The target is a DUF1127 domain-containing protein from Sulfitobacter geojensis.

Target sequence: MTLSRTNIKLASFLDSAREHYFQAREAVHQARLRRARYRATLSELVALSDRDLKDLGIARANIRKIAKQELLIGENE

Starting antibody Fv, with heavy chain (HC) and light chain (LC) each numbered sequentially: VH: QVQLVQSGAEVKKPGASVKVSCKASGFTFANRLMHWVRQAPGQRLEWMGWILIGDDDTIYDAKFQGRVTITRDTSASTAYMELSSLRSEDTAVYYCARQSKDNRAMDVWGQGTLVTVSS VL: DIVMTQSPDSLAVSLGERATINCKSSQSLLSSLMGKNSLAWYQQKPGQPPKLLIYWASNRASGVPDRFSGSGSGTDFTLTISSLQAEDVAVYYCKQDGLLHTFGGGTKVEIK

Folding the sequences together gives this model.
Amino acid sequence: MTLSRTNIKLASFLDSAREHYFQAREAVHQARLRRARYRATLSELVALSDRDLKDLGIARANIRKIAKQELLIGENE
Amino acid sequence: QVQLVQSGAEVKKPGASVKVSCKASGFTFANRLMHWVRQAPGQRLEWMGWILIGDDDTIYDAKFQGRVTITRDTSASTAYMELSSLRSEDTAVYYCARQSKDNRAMDVWGQGTLVTVSS
Amino acid sequence: DIVMTQSPDSLAVSLGERATINCKSSQSLLSSLMGKNSLAWYQQKPGQPPKLLIYWASNRASGVPDRFSGSGSGTDFTLTISSLQAEDVAVYYCKQDGLLHTFGGGTKVEIK
């Protein structure tokens, strides 16, 4: 079965549209994972005592800044 | 081509300040995390601090808190490290380094800037 | 503060032989959230900036030859050079990067 030039262009367009949809969906998923890591890291640091933080070399005033780096790091498998 | 190019060697007297620049090219500077690391002659690498470029948020190692200031100029794609109240013990090569997008390692380093503090 | 201890301080190895470098952290570097050890290895040749070799304890950075491998978990880590080449003469540093950053003292590798 031979596709016409118009049918080939339409099929290519639909494939491209599908690819953009899946890329957008994956980007949203990855952003949610980064935000989840940020929240988890921040929650752990908030729960530590000032003594525990000092043992890690961390000032309590900096815990949010430290957790924010998770928003820059992509998920890497 | 990804690179970090630092300013040239400096000779300073005790009590002075030095400001080292680190110009980025070949990647999007504004959404990265940049480190400063120094190495005195014959000594280990020593982490000084980092800056989240987009937020202008800095964290300094306790050893340098109060003497180091890390800044950036996003329009110039350049990070800066200023160290004040210099002492002979501050003689070292100072490096800037970019944090990887995918992990916390430092994947691109500047060529280093020798700062010599002598009377 | 997290303490990073490397051993030995220096190591002499014949060309083509295996070099083994150890790194120990005062606290576990294993993240239960990510299932990864926040440990990196860097190579520094004389007069040059450090070069990233290994991240997450065992992942080779781009362009790093297969003779370099990292292993270990928790507090004990190893960098292995399976067949030492002349260009591998350098100082090697481990670095923890779990929350902040701490370098080990370095291990100088020389040809015997």
């Amino acid at each position: 079965m031979t596709l016409s030039r118009t049918n080939i262009k339409l099929a290519s367009f639909l494939d491209s549209a599908r690819e953009h949809y899946f890329q957008a969906r994956e980007a949203v998923h990855q952003a949610r994972l980064r935000r989840a890591r940020y929240r988890a890291t921040l929650s752990e640091l908030v729960a530590l005592s000032d003594r525990d933080l000092k043992d890690l070399g961390i000032a309590r005033a900096n815990i949010r800044k430290i957790a924010k780096q998770e928003l820059l790091i992509g998920e890497n498998e | 081509q990804v690179q970090l190019v630092q300013s040239g060697a400096e000779v300073k007297k005790p009590g002075a300040s030095v400001k080292v620049s680190c110009k980025a090219s070949g990647f999007t500077f504004a959404n990265r995390l940049m480190h400063w690391v120094r190495q005195a002659p014959g000594q280990r690498l020593e982490w000084m601090g980092w800056i989240l470029i987009g937020d202008d948020d800095t964290i300094y190692d306790a050893k340098f808190q109060g003497r180091v200031t890390i800044t950036r100029d996003t329009s110039a794609s350049t990070a800066y490290m200023e160290l004040s109240s210099l002492r002979s013990e501050d003689t070292a090569v100072y490096y800037c380094a970019r944090q990887s997008k995918d992990n916390r390692a430092m994947d691109v380093w500047g060529q280093g800037t020798l700062v010599t503090v002598s009377s | 503060d997290i303490v990073m201890t490397q051993s030995p301080d220096s190591l002499a190895v014949s060309l083509g032989e295996r070099a083994t470098i150890n790194c120990k952290s005062s606290q576990s570097l294993l993240s239960s959230l990510m299932g990864k050890n926040s440990l990196a290895w860097y190579q520094q040749k004389p007069g040059q900036p450090p070069k990233l070799l290994i991240y997450w304890a065992s992942n080779r950075a781009s362009g790093v030859p297969d003779r370099f491998s990292g292993s270990g978990s928790g507090t004990d880590f190893t960098l292995t050079i399976s067949s030492l080449q002349a260009e591998d003469v350098a100082v090697y540093y481990c670095k923890q990067d779990g929350l902040l950053h701490t370098f080990g003292g370095g291990t100088k590798v020389e040809i015997k």

All structures and outcomes here are computed predictions, not measurements, and real binding may differ.

## Trial 1

HC D55Y, HC D57L and LC L100Y are evaluated together, and the resulting binder is predicted to be far looser than the starting design. Both aspartates originally form salt bridges with target Lys68, while LC Leu100 rests against target Ile58 and Ile66. The variant cannot be placed reliably. Losing both charge partners is a plausible cause, as is crowding by Tyr100.

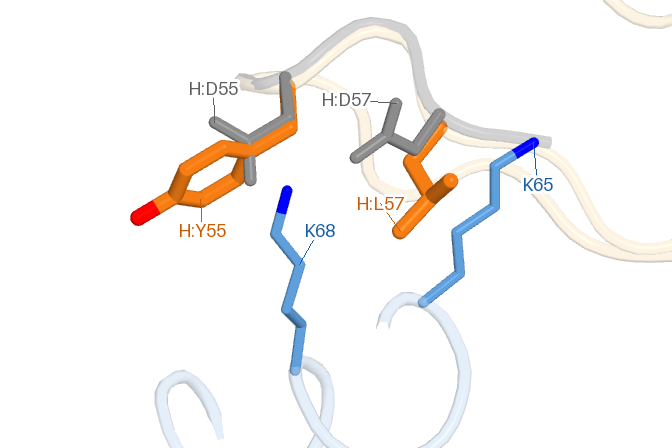
HC D55Y and D57L on the earlier pose near target Lys65 and Lys68, with old side chains gray, new ones orange and target residues blue. Here and below, any dashes link polar atoms that lie close in one sampled model; the description keeps to bonds found in a majority of the models.

## Trial 2

Swapping in HC D57N and HC R104W is expected to leave a much weaker binder. Asparagine keeps the shape of Asp57 without its charge. Tryptophan cannot reproduce the salt bridge from HC Arg104, which also touches target Ile73, to target Glu70. No dependable pose emerges, possibly because two charge pairs disappear at once.

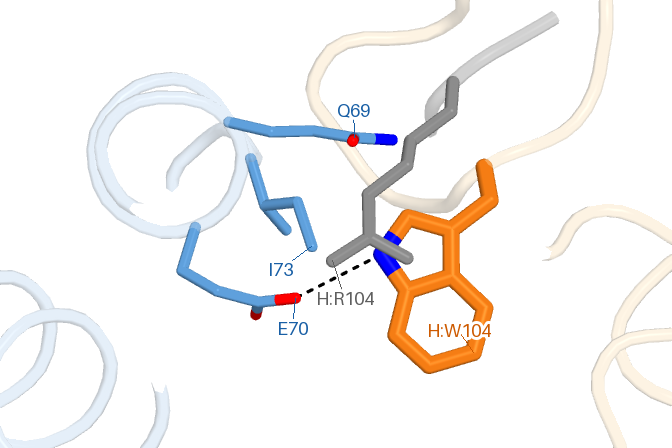
HC R104W with target Gln69, Glu70 and Ile73.

## Trial 3

With HC D57E and HC R104G, predicted binding deteriorates sharply. Glutamate preserves the charge facing target Lys68, whereas glycine removes the whole side chain that reaches target Glu70 and Ile73. The glycine is thus the likelier culprit, although the pose is too uncertain to show it.

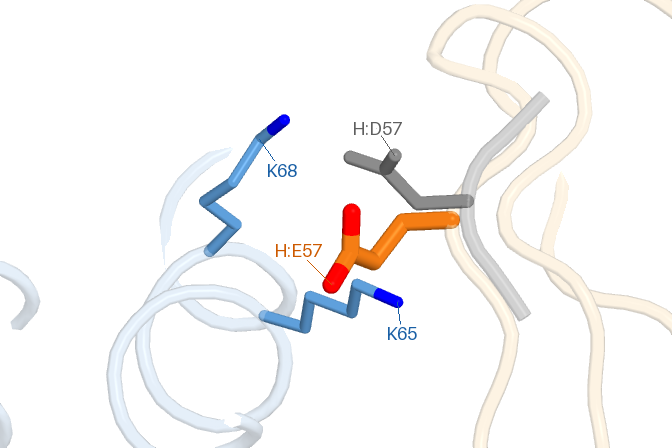
HC D57E on the earlier pose, with target Lys65 and Lys68.

## Trial 4

The pairing of HC L52G and HC D57A is a predicted regression. Leu52, in the second heavy-chain loop, lies against target Lys68 and Leu72. The smaller residues presumably give up this nonpolar contact and the Asp57 salt bridge, and the complex is not modelled with confidence.

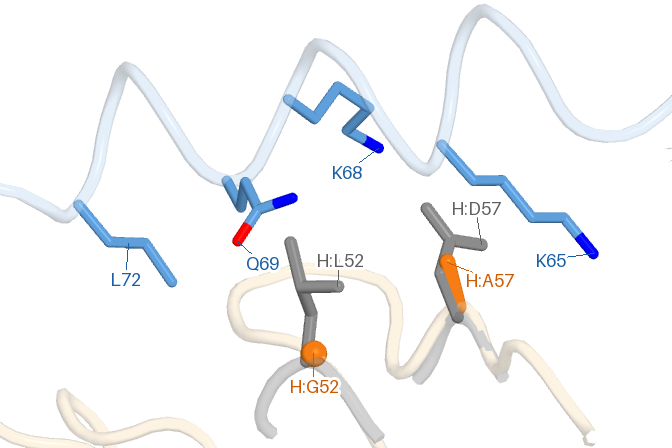
HC L52G and D57A on the earlier pose, with target Lys65, Lys68, Gln69 and Leu72.

## Trial 5

HC D55R and LC L33F yield a binder predicted to be looser. The salt bridge to target Lys68 is lost, and Arg55 only grazes target Lys68 and Leu71, consistent with repulsion between positive charges. LC Phe33 meets target Thr41, whereas the leucine contacts target Arg37 and Ala40.

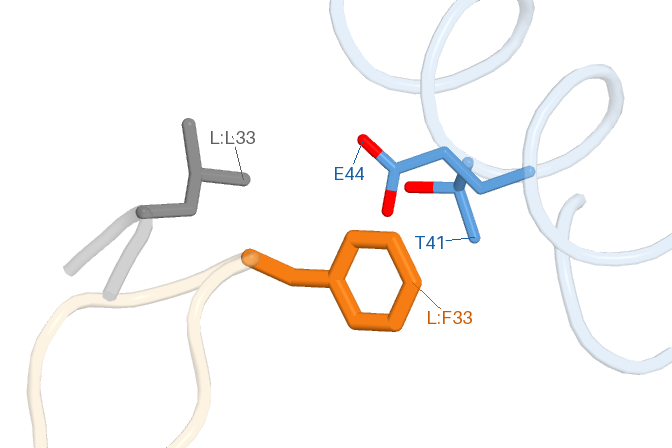
LC L33F with target Thr41 and Glu44, the old binder overlaid on the new pose.

## Trial 6

Introducing HC R32S and HC D57E is expected to leave an about equally good binder. Glu57 retains both the contact with target Lys65 and the salt bridge to target Lys68, suggesting that charge matters more here than length. Ser32 gives up only a marginal contact with target Leu72. Elsewhere, HC Gln99 gains a hydrogen bond to target Gln69 and LC Gln27 one to the target Asp55 backbone, while LC Leu33 leaves target Arg37. The starting sequence remains the working design.

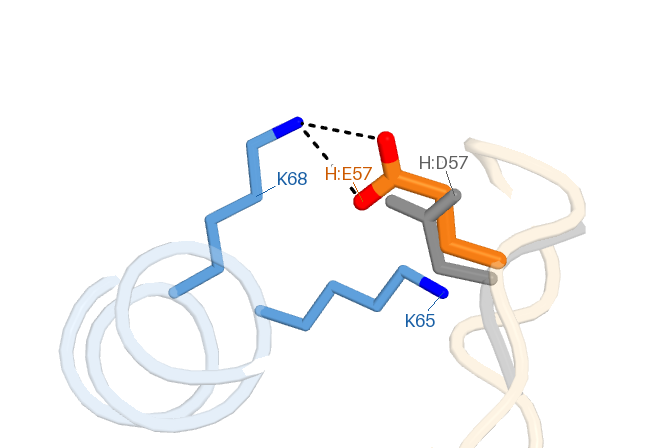
HC D57E with target Lys65 and Lys68.

## Trial 7

With HC D57Y and HC K101S, modelled binding falls steeply and no reliable pose is found. Tyrosine puts a neutral ring where an acid pairs with target Lys68. HC Lys101 bonds to target Gly74 backbone to backbone, which serine could in principle also do, so the lost acid is the more obvious suspect.

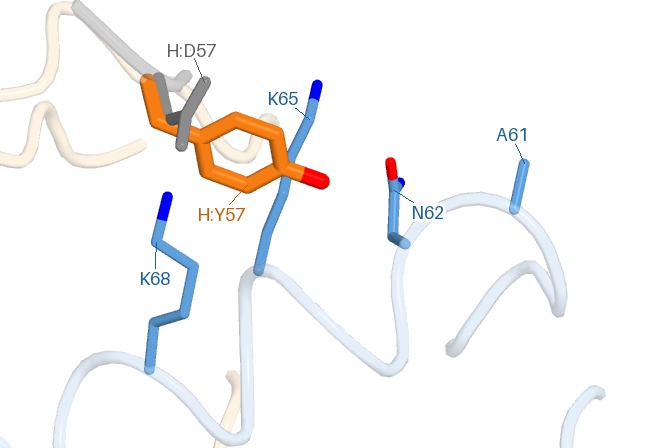
HC D57Y on the earlier pose, with target Ala61, Asn62, Lys65 and Lys68.

## Trial 8

The combination of LC G98I and LC L99H, in the third light-chain loop, is a predicted improvement. Leu99 touches target Ile58 and Ile66 and hydrogen-bonds through its backbone to target Gln69; His99 instead lies against target Leu56 and Ile58. Position 98 makes no steady contact as either residue, though isoleucine may restrict the loop's shape.

Target Gln69 gains contact with HC Trp50 and a hydrogen bond from HC Gln99, while HC Arg104 leaves target Ile73. Neither replacement can be credited alone, and both enter the working design.

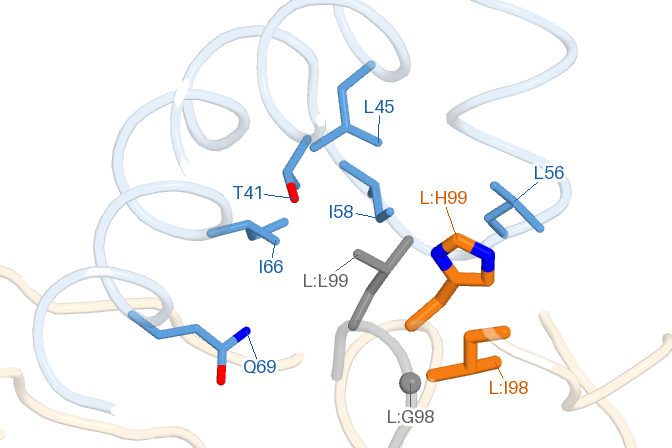
LC L99H and G98I with target Thr41, Leu45, Leu56, Ile58, Ile66 and Gln69.

## Trial 9

HC D57G, HC I59L and HC R104L give a binder predicted to be far looser than the working design. The salt bridges from position 57 to target Lys68 and from position 104 to target Glu70 can no longer form. Leucine also changes the branching of Ile59, which fits against target Asn62, Lys65 and Ile66. Without a trustworthy pose, these effects cannot be separated.

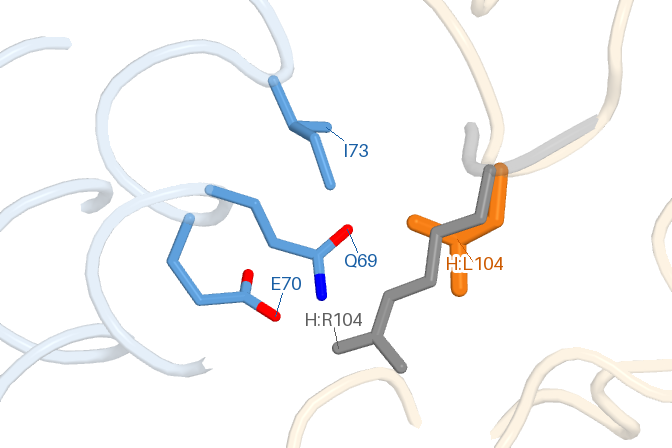
HC R104L on the earlier pose, with target Gln69, Glu70 and Ile73.

## Trial 10

Swapping in HC L33D and HC D55G is expected to weaken binding greatly. Aspartate puts a charge where HC Leu33 makes a hydrophobic contact with target Leu72, and glycine removes a partner of target Lys68. Either could account for the failure to settle on a pose.

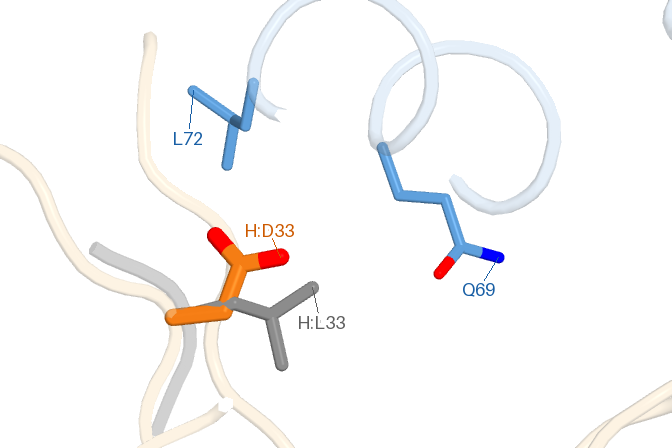
HC L33D on the earlier pose, with target Gln69 and Leu72.

## Trial 11

With HC T58E and LC Q27H, predicted binding improves. HC position 58 hydrogen-bonds to target Lys65 through its backbone both before and after. LC Gln27 only brushes target Asp55 and Leu56, whereas His27 sits against Leu56. A flat ring covering this nonpolar side chain is the more visible gain, though it is not tested alone. Both replacements are carried forward.

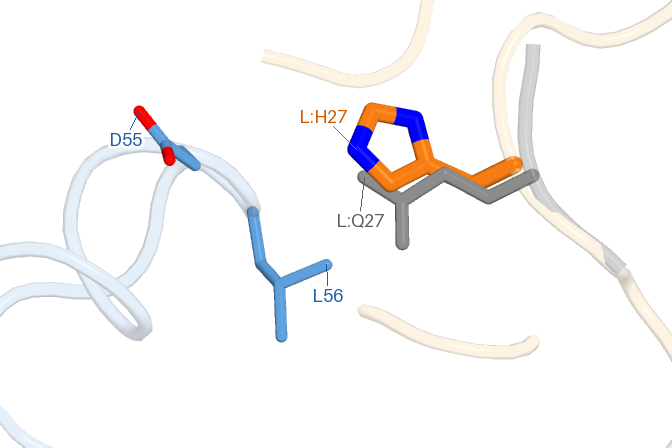
LC Q27H with target Asp55 and Leu56.

## Trial 12

The pairing of HC D55W and HC I59Y is a large predicted regression, with no credible pose. Tryptophan abolishes a salt bridge to target Lys68, and tyrosine may be too bulky for the space Ile59 occupies beside target Asn62, Lys65 and Ile66.

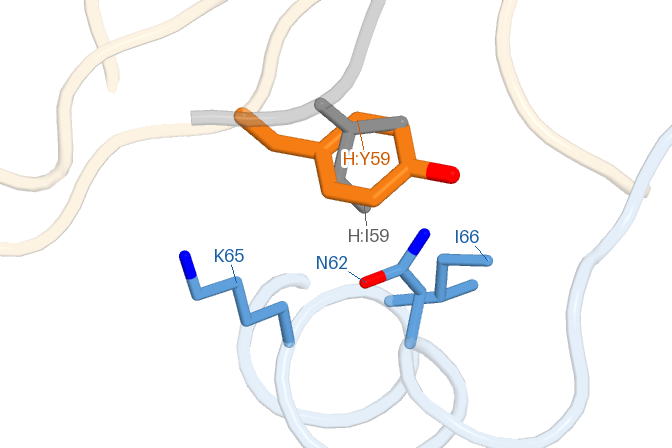
HC I59Y with target Asn62, Lys65 and Ile66.

## Trial 13

HC F27T and HC L52A produce a binder predicted to be much looser. Thr27 turns a faint contact with target Glu77 into a hydrogen bond, but Ala52 loses target Lys68 and scarcely reaches target Leu72. Target Gln69 gains HC Leu33 as a neighbour while losing HC Gln99 and Arg104. The lost packing probably outweighs the new bond, although removing Phe27 may also disturb its own loop.

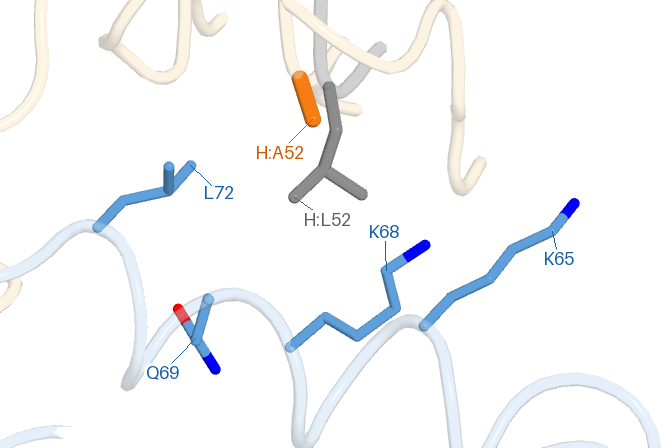
HC L52A with target Lys65, Lys68, Gln69 and Leu72.

## Trial 14

Introducing HC L52T and HC R104L is expected to leave a far weaker binder. Threonine offers target Lys68 and Leu72 less nonpolar surface than Leu52. Leucine lacks the charge with which Arg104, lying along target Gln69, pairs with target Glu70. The variant's placement is uncertain, so both explanations remain inferences.

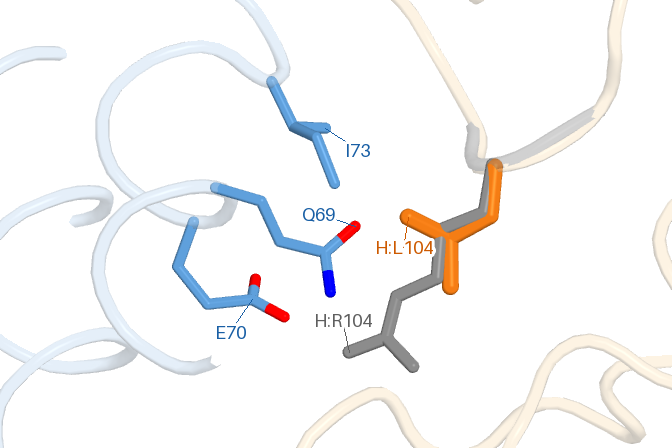
HC R104L on the earlier pose, with target Gln69, Glu70 and Ile73.

## Trial 15

With HC K101N and HC R104I, predicted binding deteriorates greatly. In the working design, Lys101 hydrogen-bonds to the backbone of target Gly74 and Glu75 and touches target Asn76 and Glu77. The variant binds in a different pose, with Asn101 bonding to target Asp50 and Arg60, and Ile104 against target Ala47, Leu48 and Ser49. Losing the salt bridge to target Glu70 may release the original arrangement.

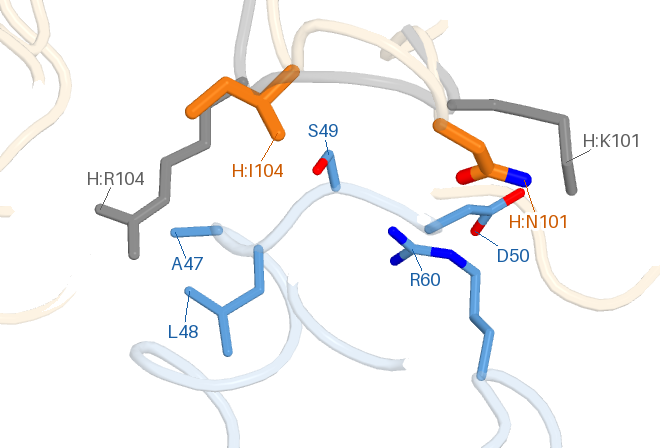
HC K101N and R104I with target Ala47, Leu48, Ser49, Asp50 and Arg60, the old binder overlaid on the new pose.

## Trial 16

The combination of HC T28I and LC H99Q is predicted to be a large step back. HC Ile28 makes fuller contact with target Glu77 than threonine does, though a nonpolar group offers an acid little. LC Gln99 keeps target Ile58 but loses target Leu56. The histidine ring may cover this patch better, but these modest changes do not fully explain the size of the drop.

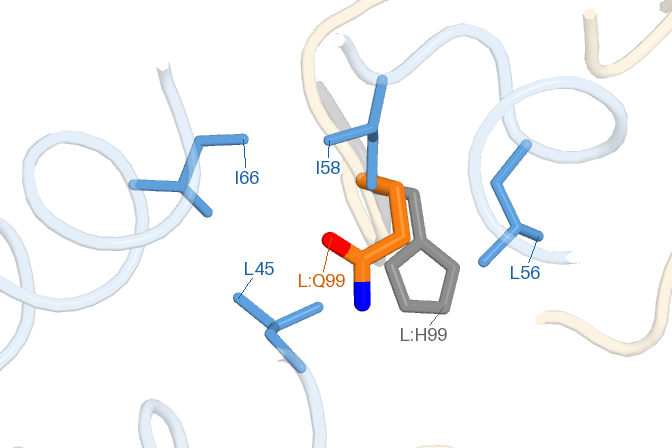
LC H99Q with target Leu45, Leu56, Ile58 and Ile66.

## Trial 17

HC N31H, HC R32K and HC I59Q give a binder predicted to be far looser, without a well-defined pose. Asn31 only skims target Leu72 and the terminal residues, and lysine keeps the charge with which Arg32 now pairs with target Glu77. The largest chemical change is the polar glutamine replacing Ile59 beside target Ile66, making it a plausible but unproven cause.

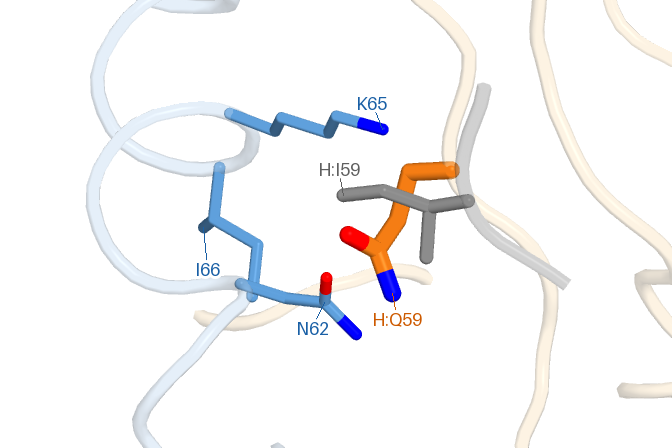
HC I59Q with target Asn62, Lys65 and Ile66.

## Trial 18

Swapping in HC E58T, HC K101N and LC M34K is expected to leave a stronger binder. The restored Thr58 keeps the backbone bond to target Lys65. LC Lys34 trades methionine's contact with target Arg37 for a salt bridge to target Glu70. HC Asn101 shifts from the terminal residues to lie against target Leu72, Ile73 and Gly74, hydrogen-bonding to the Ile73 backbone.

HC Arg32 switches its salt bridge from target Glu77 to Glu75, and HC Asp102 bonds to the Glu75 backbone despite their like charges. The gain cannot be assigned to a single replacement, but the accommodation of Asn101 here points to R104I as the likelier problem in trial 15. All three replacements are kept.

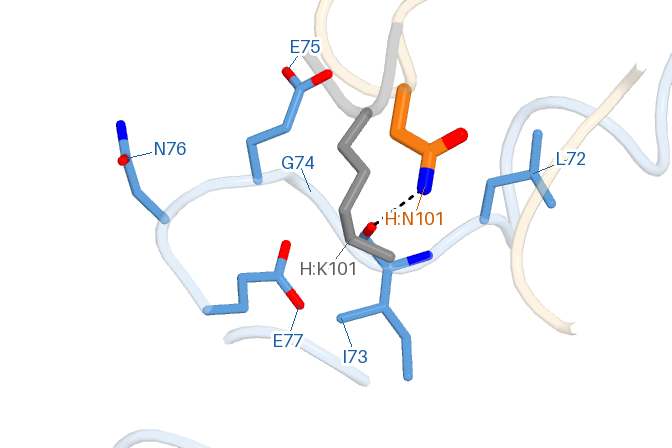
HC K101N with target Leu72, Ile73, Gly74, Glu75, Asn76 and Glu77.

## Final design and target preferences

The design from trial 18 is the best overall, with a confidently modelled interface and predicted binding far better than at the start. It carries HC K101N and LC Q27H, M34K, G98I and L99H.

Final sequence: VH: QVQLVQSGAEVKKPGASVKVSCKASGFTFANRLMHWVRQAPGQRLEWMGWILIGDDDTIYDAKFQGRVTITRDTSASTAYMELSSLRSEDTAVYYCARQSNDNRAMDVWGQGTLVTVSS VL: DIVMTQSPDSLAVSLGERATINCKSSHSLLSSLKGKNSLAWYQQKPGQPPKLLIYWASNRASGVPDRFSGSGSGTDFTLTISSLQAEDVAVYYCKQDIHLHTFGGGTKVEIK

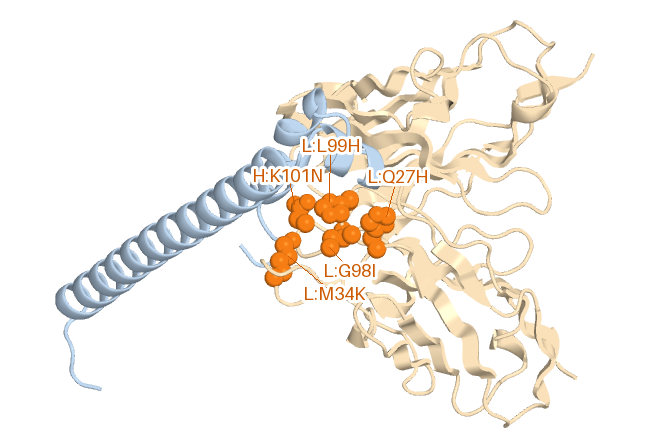
The final complex, with the target pale blue, the binder pale orange and side chains that differ from the start as orange spheres.

The predictions favor complementary charges along the target helix spanning Lys65 to Glu70. Target Lys68 is best met by acids at HC 55 and 57, with glutamate tolerated at 57. Target Glu70 is paired with HC Arg104 and, in the best design, LC Lys34.

Around these charges, the predictions favor medium-sized hydrophobic residues: HC Leu33 and Leu52 at target Leu72, and HC Ile59 and LC Leu100 at target Ile66. Histidines at LC 27 and 99 cover target Leu56, with His99 also reaching target Ile58. HC Trp50 and Gln99 engage target Gln69, while HC Asn101 and Arg32 hold the stretch from target Leu72 to Glu75.

The changes to avoid are removing the charge at HC 55, 57 or 104, shrinking HC Leu52, putting an acid at HC 33, and replacing HC Ile59 or exchanging LC His99 for glutamine. Each appears only alongside other replacements, so the predictions argue most firmly against those that recur in weaker variants, above all the loss of the salt bridges to target Lys68 and Glu70.